# Fitting a minibinder to a greasy helix with a charged rim

A binder that covers an oily patch ringed by charges must exclude water from the middle without stranding the polar groups at the edge. The DUF3658 domain-containing protein of Paraburkholderia domus posed this problem with a helical face rich in methionine and leucine, bordered by acidic and basic side chains.

Target sequence: MKKDLEGNRSSARSFALTPSQQGIVDKLDEPALREIDAAILKNVSQDWRKVAMVVGLAMLELKNRVRGIPDVFYSQRVTVLAEQGSIEASGDLMQMQQCEVRLRSRQ

Starting minibinder, 85 residues: DKMTKEEIYEKIKKILVKMLEEIAKNGESKRFKKFIKKIKAPDIKAEELEDIIKVLLVLAKAFSSDKIRHLPRELINLLDELDDQ

Predicted complex (target, then binder):
């Protein structure tokens, strides 16, 4: 979080993970991913909500959140959930502050 | 003017409370009030505060309010000052 993060922190604000961040993410097991996805889904509602709001609320609720995982990774999980049909997306999912999501209606 | 470490932490807490109060106007106010209370607690740990900072920088992306859009930069500047202590 502080300015003395590794030398690729300036690039960490892009929509891609840095190599260091990718290394942390690569160590996540399936239960950890399910916990992240569950936190995201818990904060998606029937009404449209900005992805940045959903991600921020999910990060706030995760009690054992893995340090070093950036918000970009959480938005990538939102993309996975949208591709799987669990949620609806409107706008460019890579634009976290503009894209919105909501729960998909049951069949 | 150089601020003490305690003065820097107090400024950080005030900014976080301002951000949470503005965000709370858009719903989820009970959840955000809990975090305001946590930030104001005299025994809050630095790790807890740093975690709240990270999350609020993300939540701030969901809002374009003129009242809070400059606060992420102020937080980063204060963290830089704290690191120099």
């Amino acid at each position: 979080m502080k300015k003395d993060l590794e030398g690729n922190r300036s690039s960490a604000r892009s929509f891609a993970l840095t190599p260091s961040q990718q290394g942390i993410v690569d160590k996540l097991d399936e239960p950890a991913l399910r916990e992240i996805d569950a936190a995201i889904l818990k904060n998606v509602s029937q009404d449209w909500r900005k992805v940045a709001m959903v991600v921020g609320l999910a990060m706030l609720e995760l009690k054992n959140r893995v340090r070093g995982i950036p918000d970009v990774f959480y938005s990538q999980r939102v993309t996975v959930l949208a591709e799987q049909g669990s949620i609806e997306a409107s706008g460019d999912l890579m634009q976290m502050q503009q894209c919105e999501v909501r729960l998909r209606s049951r069949q | 003017d150089k601020m003490t470490k305690e003065e820097i932490y107090e400024k950080i807490k005030k900014i976080l409370v301002k951000m949470l109060e503005e965000i709370a106007k858009n719903g989820e106010s009970k959840r955000f009030k809990k975090f305001i209370k946590k930030i104001k607690a005299p025994d809050i740990k630095a790790e807890e505060l740093e975690d709240i900072i990270k999350v609020l920088l993300v939540l701030a992306k969901a809002f374009s309010s003129d009242k809070i859009r400059h606060l992420p930069r102020e937080l980063i500047n204060l963290l830089d000052e704290l690191d120099d202590q």

All structures and outcomes here were computed rather than measured, and real binding may differ.

At the start, V55, V58, L59 and A62 of the binder's third helix lay along the target stretch from K50 to L60, while F32 and F35 of its second helix covered target L60. Each trial made its swaps in the parent sequence, meaning the best design up to that point.

## Trial 1: D51N+D80E

With D51N+D80E, the design ranked about level with the parent sequence, which was retained. In the third helix, binder D51 had formed a salt bridge with target R65, whereas the neutral asparagine only grazed target K63. Binder F35 gained a contact with that lysine, perhaps offsetting the loss, although binder K38 brought a like charge near it. Position 80, in the fourth helix, had no lasting partner.

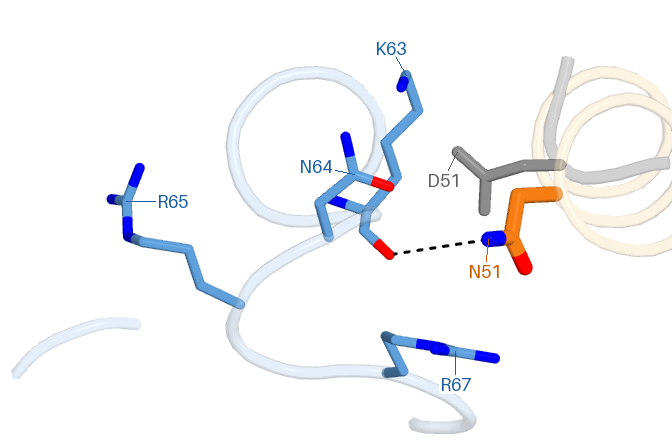
D51N, with the old side chain in gray, the new one in orange and target K63, N64, R65 and R67 in blue. Dashes in these pictures mark polar contacts in a single prediction; some don't hold up in repeat predictions, and the text doesn't count them.

## Trial 2: I53L+V58H

The third-helix swaps I53L+V58H ranked worse and were dropped. Binder V58 had rested against target V55, G56 and D71. Histidine added hydrogen bonds to target D71 and the backbone of target A52 and G56, and binder L53 reached target L5. However, binder A62 lost its packing against target K50 and M53, suggesting that the new contacts came at the expense of the fit one turn along.

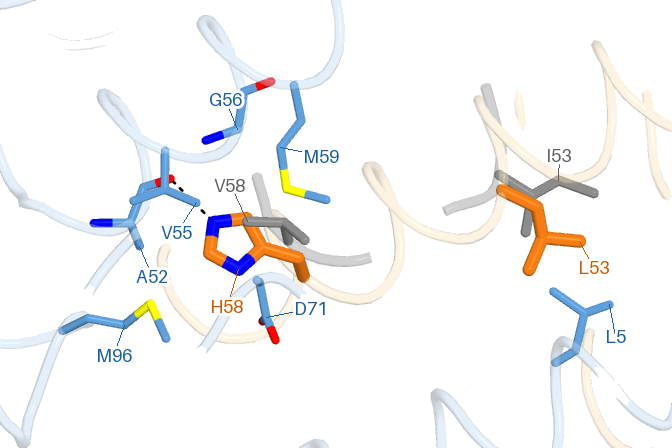
V58H and I53L among target residues including L5, A52, G56 and D71.

## Trial 3: E28I+E50Y

E28I+E50Y left the ranking essentially unchanged, and neither swap was kept. Binder loop residue 28 exchanged a salt bridge with target R49 for nonpolar contact with target L57, and binder R31 settled against target E61. In the third helix, tyrosine met target M1 just as glutamate had. Gains and losses may have cancelled.

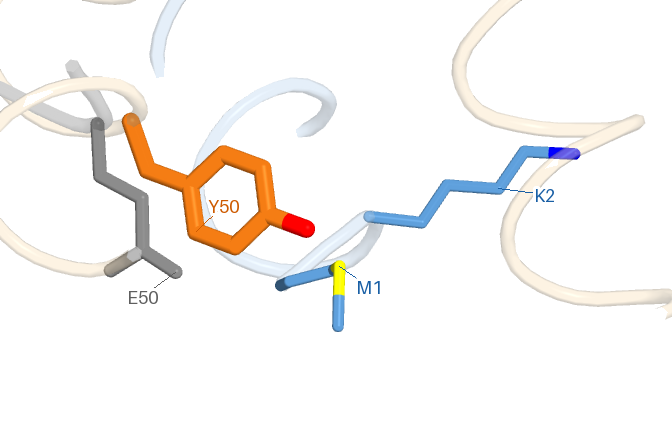
E50Y beside target M1 and K2.

## Trial 4: A62R+L79F

The modelled interface deteriorated with A62R+L79F, so the parent sequence stood. Binder A62 had nestled among target K50, A52 and M53, with a backbone hydrogen bond to that lysine. Arginine reached toward target D71, M96 and Q97, while F79 in the binder's fourth helix met target M1 and L5. The binder shifted, pulling its V58 off target V55 and G56 and its L59 off target M53. That loss of central packing probably outweighed the arginine's new salt bridge.

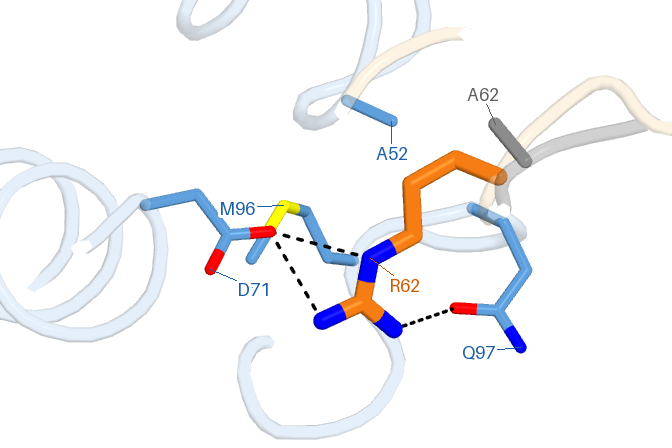
A62R near target A52, D71, M96 and Q97, with the old binder laid onto the new pose.

## Trial 5: L59S+K61S+D80Q

By the model, L59S+K61S+D80Q was far less likely to bind, and it was discarded. Binder L59 had covered target M53, G56 and L57, while binder K61 had paired with target D71 and leaned on target M96. Serine seems too short and polar for either role, and position 80 had no regular contact to lose. The variant could not be placed reliably, and the damage could not be assigned to one swap.

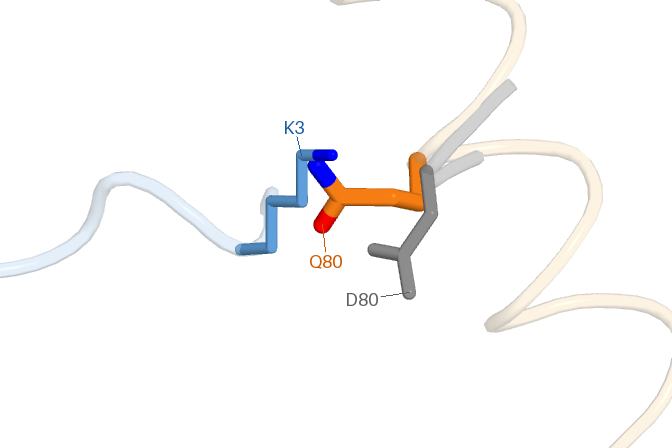
D80Q and target K3, with the variant laid onto the earlier design's pose.

## Trial 6: E28A+V58L+D83A

E28A+V58L+D83A ranked worse and was not carried forward. Leucine kept the valine's partners and added target A52, but the salt bridge from binder K61 to target D71 disappeared. The alanines removed the bridge from binder E28 to target R49 and a faint contact between binder D83 and target K2. Extra bulk at 58 may have disturbed the pairing beside it, though this swap was not tested alone.

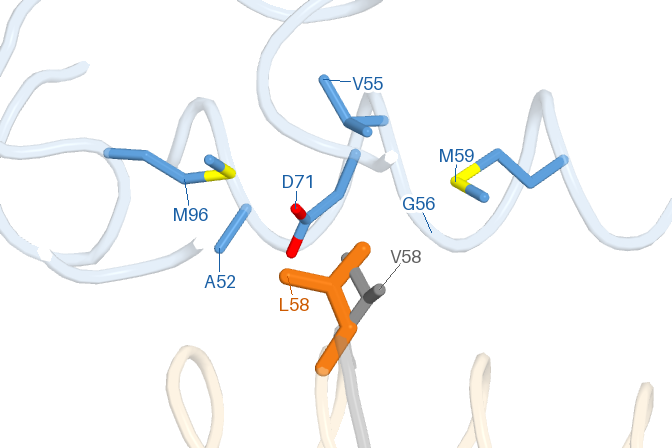
V58L among target A52, V55, G56, M59, D71 and M96.

## Trial 7: V55Y+L59H+D80E

The combination V55Y+L59H+D80E ranked far worse and was set aside. Binder V55 had fitted against target G56, M59 and L60, sharing the glycine with binder L59. Glycine leaves a shallow hollow on a helix, which plausibly suited aliphatic side chains better than polar rings. No dependable arrangement of the complex emerged, as in the earlier trial that removed binder L59.

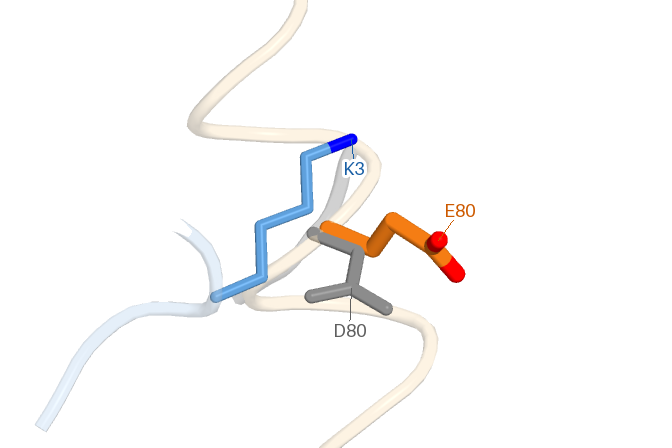
D80E and target K3, with the variant superimposed on the earlier design's pose.

## Trial 8: D80E+L82M+D84E

D80E+L82M+D84E was about as likely to bind as the parent sequence, by the model, and was not adopted. None of these fourth-helix positions had engaged the target consistently. Afterward, binder E80 came near the like-charged target E6 while the others stayed free, so these conservative swaps probably lay too far out to matter.

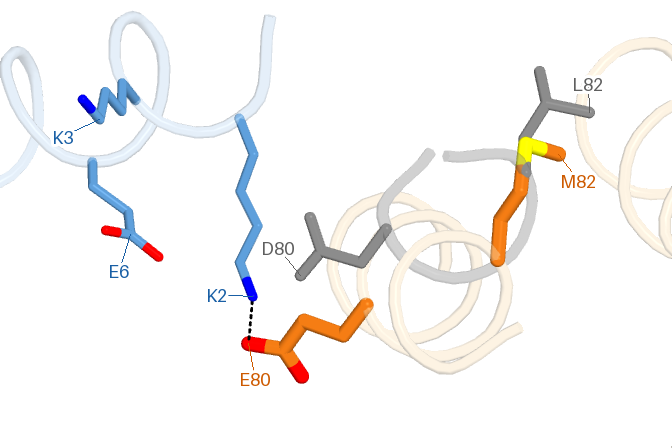
D80E and L82M with target K2, K3 and E6.

## Trial 9: E28K+A62S

The ranking hardly moved with E28K+A62S, leaving the parent sequence in place. Serine at binder position 62 still fitted among target K50, A52 and M53, although the backbone hydrogen bond was gone. Reversing the charge at 28 removed the salt bridge to target R49, while binder R31 gained contact with target E61. That bridge appeared dispensable, and serine seemed small enough to stand in for alanine.

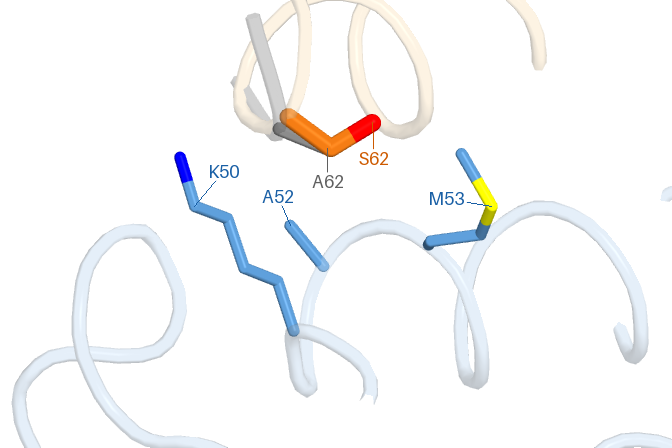
A62S against target K50, A52 and M53.

## Trial 10: V55I+V58T+S64T

The modelled interface improved with V55I+V58T+S64T, which became the parent sequence. Binder I55 retained target G56, M59 and L60 and extended to target R65. Binder T58, close to valine in shape, preserved its packing and added a hydrogen bond to target D71. Unlike histidine, it offered this bond without extra bulk, which may have mattered. Loop residue 64 stayed clear of the target, but the credit belonged to the set as a whole.

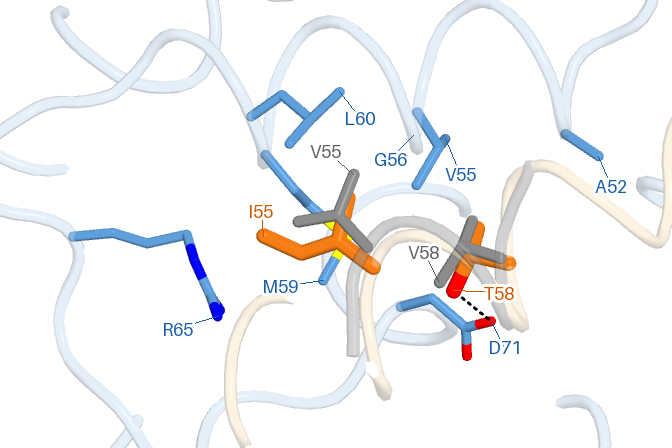
V58T and V55I with target residues including G56, M59, L60, R65 and D71.

## Trial 11: E28D+A62K

E28D+A62K ranked far below the new parent sequence and was rejected. The model found no trustworthy placement for this variant. Binder E28 had already lost its regular partner in the parent sequence, whereas binder A62 still sat closely against target K50, A52 and M53. The likelier cause was therefore a long, positive side chain forced into a small space beside a target lysine.

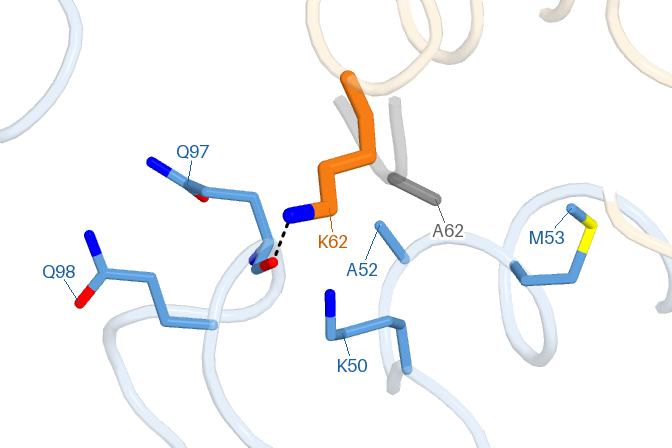
A62K with target K50, A52, M53, Q97 and Q98.

## Trial 12: E28D+E47D+A62V

By the model, E28D+E47D+A62V was less likely to bind, and the swaps were abandoned. In the binder's third helix, D47 turned a glancing contact with target R67 into a salt bridge and a backbone hydrogen bond, and binder D51 also engaged that arginine. Position 28 remained unpaired. Valine at 62 reached target Q97 but lost target A52 and the hydrogen bond to target K50, and binder F63 left target M53. Even modest branching may have crowded this corner.

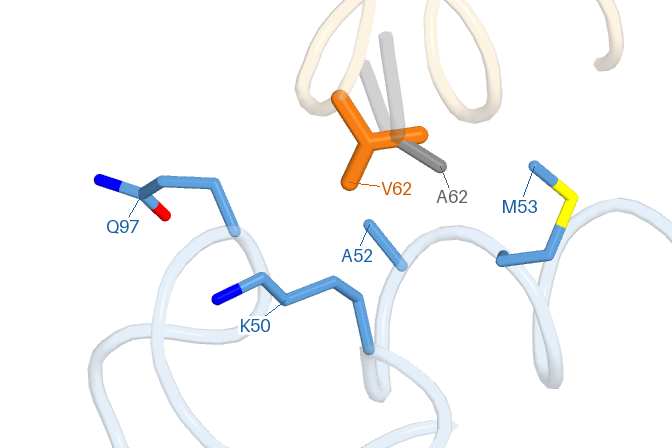
A62V beside target K50, A52, M53 and Q97.

## Trial 13: R31W+D51V+I55L

R31W+D51V+I55L ranked far worse, and the parent sequence was kept. Binder R31, in the second helix, had touched target L57 and made polar links to target N43 and E61, while binder D51 had paired with target R65. The swaps removed both charges and moved the branch point of the side chain facing target M59 and L60. With no credible model of the complex, their separate effects remained unknown.

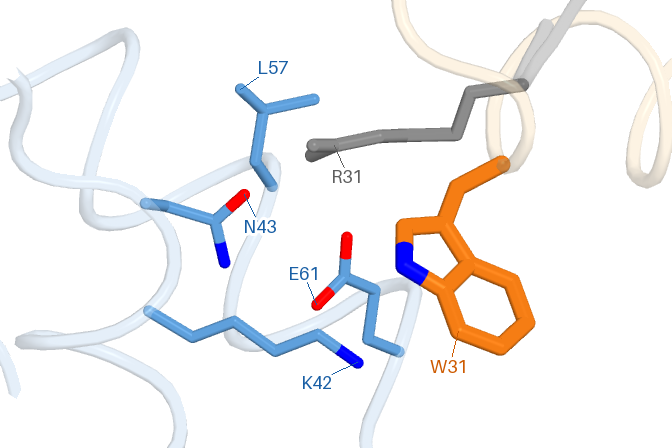
R31W near target K42, N43, L57 and E61, with the variant laid onto the earlier design's pose.

## Trial 14: G27A+R31S

G27A+R31S was more likely to bind, by the model, and both swaps were carried forward. Alanine gave the binder's loop a methyl group against target L57, where glycine had made no lasting contact. Serine gave up the arginine's partners and lay against target L60. The binder shifted, its S29 formed a hydrogen bond to target E61, and its D51 met target R67. The pair may have let the loop seat more closely.

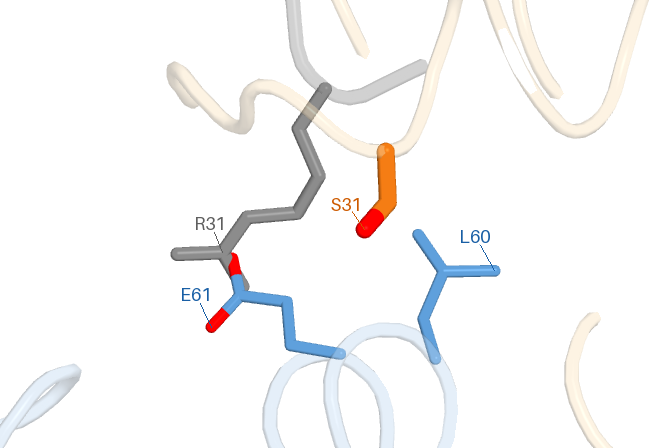
R31S with target L60 and E61, the old binder laid onto the new pose.

## Trial 15: A27S+E47N+K61Y

With A27S+E47N+K61Y, the modelled interface deteriorated sharply, and nothing was retained. Binder S27 only skimmed target L57, and position 47 stayed marginal to target R67. Tyrosine at 61 surrendered the salt bridge to target D71 and the contact with target M96, turning to target R13, A52 and Q97. In the shifted complex, binder E50 also approached the like-charged target D4. The new contacts apparently could not replace the old ones.

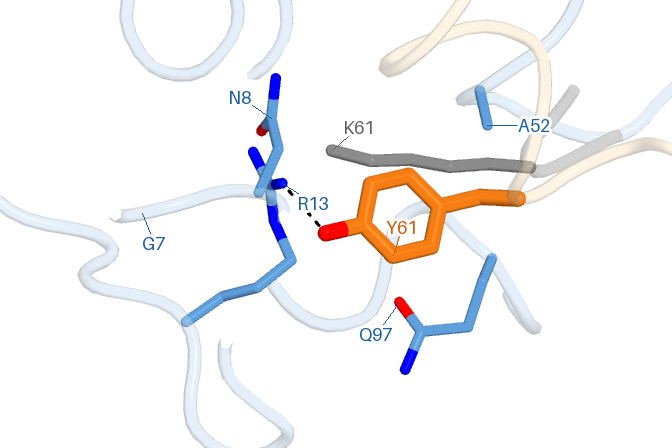
K61Y near target residues including R13, A52 and Q97, with the old binder laid onto the new pose.

## Trial 16: F63M+E74Q

F63M+E74Q ranked better and became the parent sequence. In the loop after the binder's third helix, F63 had rested on target M53, which the methionine merely brushed. Position 74, in the fourth helix, had no persistent target partner before or after. The contacts did not explain this gain.

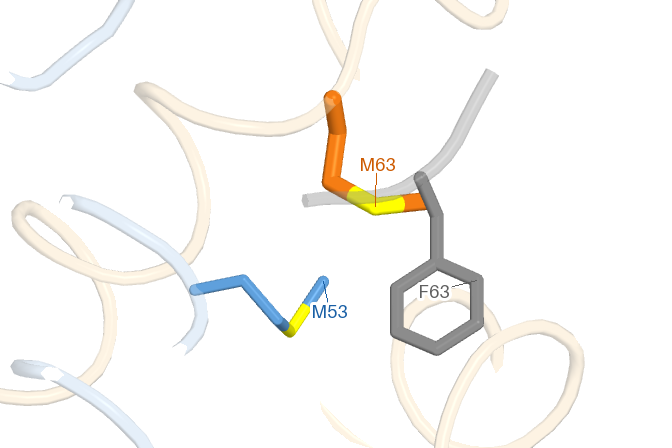
F63M beside target M53.

## Trial 17: A27L+D51E

The pair A27L+D51E ranked far worse and was discarded. Binder L27 added target M53 to its contact with target L57, but binder S29 lost its hydrogen bond to target E61 and binder S31 left target L60. Glutamate at 51 kept the salt bridge to target R65 but not the one to target R67. Either longer side chain could have upset a close fit.

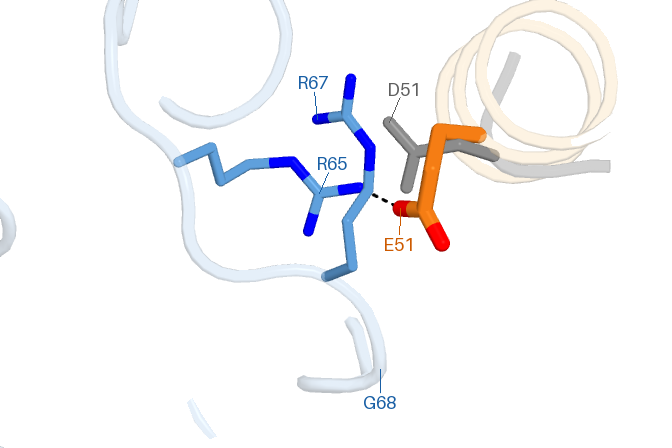
D51E with target R65, R67 and G68.

## The combined swaps: G27A+R31S+V55I+V58T+F63M+S64T+E74Q

The best design came from trial 16. It ranked far better than the start, and its interface was predicted with confidence.

Final sequence: DKMTKEEIYEKIKKILVKMLEEIAKNAESKSFKKFIKKIKAPDIKAEELEDIIKILLTLAKAMTSDKIRHLPRQLINLLDELDDQ

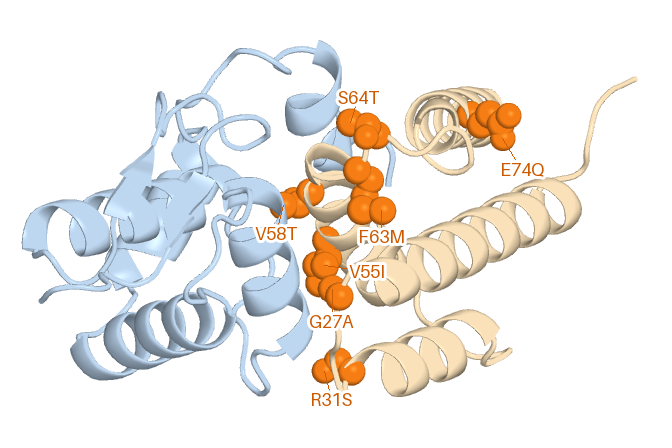
The whole final complex, with the target pale blue, the binder pale orange and side chains that differ from the start as orange spheres.

The predictions favored compact side chains along the binder's third helix: isoleucine at 55 and leucine at 59 around target G56, threonine at 58 within reach of target D71, and alanine at 62, where serine was also tolerated. Complementary charges flanked this strip, with binder K61 facing target D71 and binder D51 facing target R65 and R67. Alongside it, binder F32 and F35 and the small A27 and S31 together covered target L57 and L60, while binder S29 supplied a hydrogen bond to target E61.

Because swaps always came in groups, the warnings remained inferences. The predictions disfavored designs with bulkier residues at binder positions 58 or 62, polar replacements for binder L59, or no salt bridge from binder K61. They favored preserving a close fit to the target helix over adding contacts at its expense.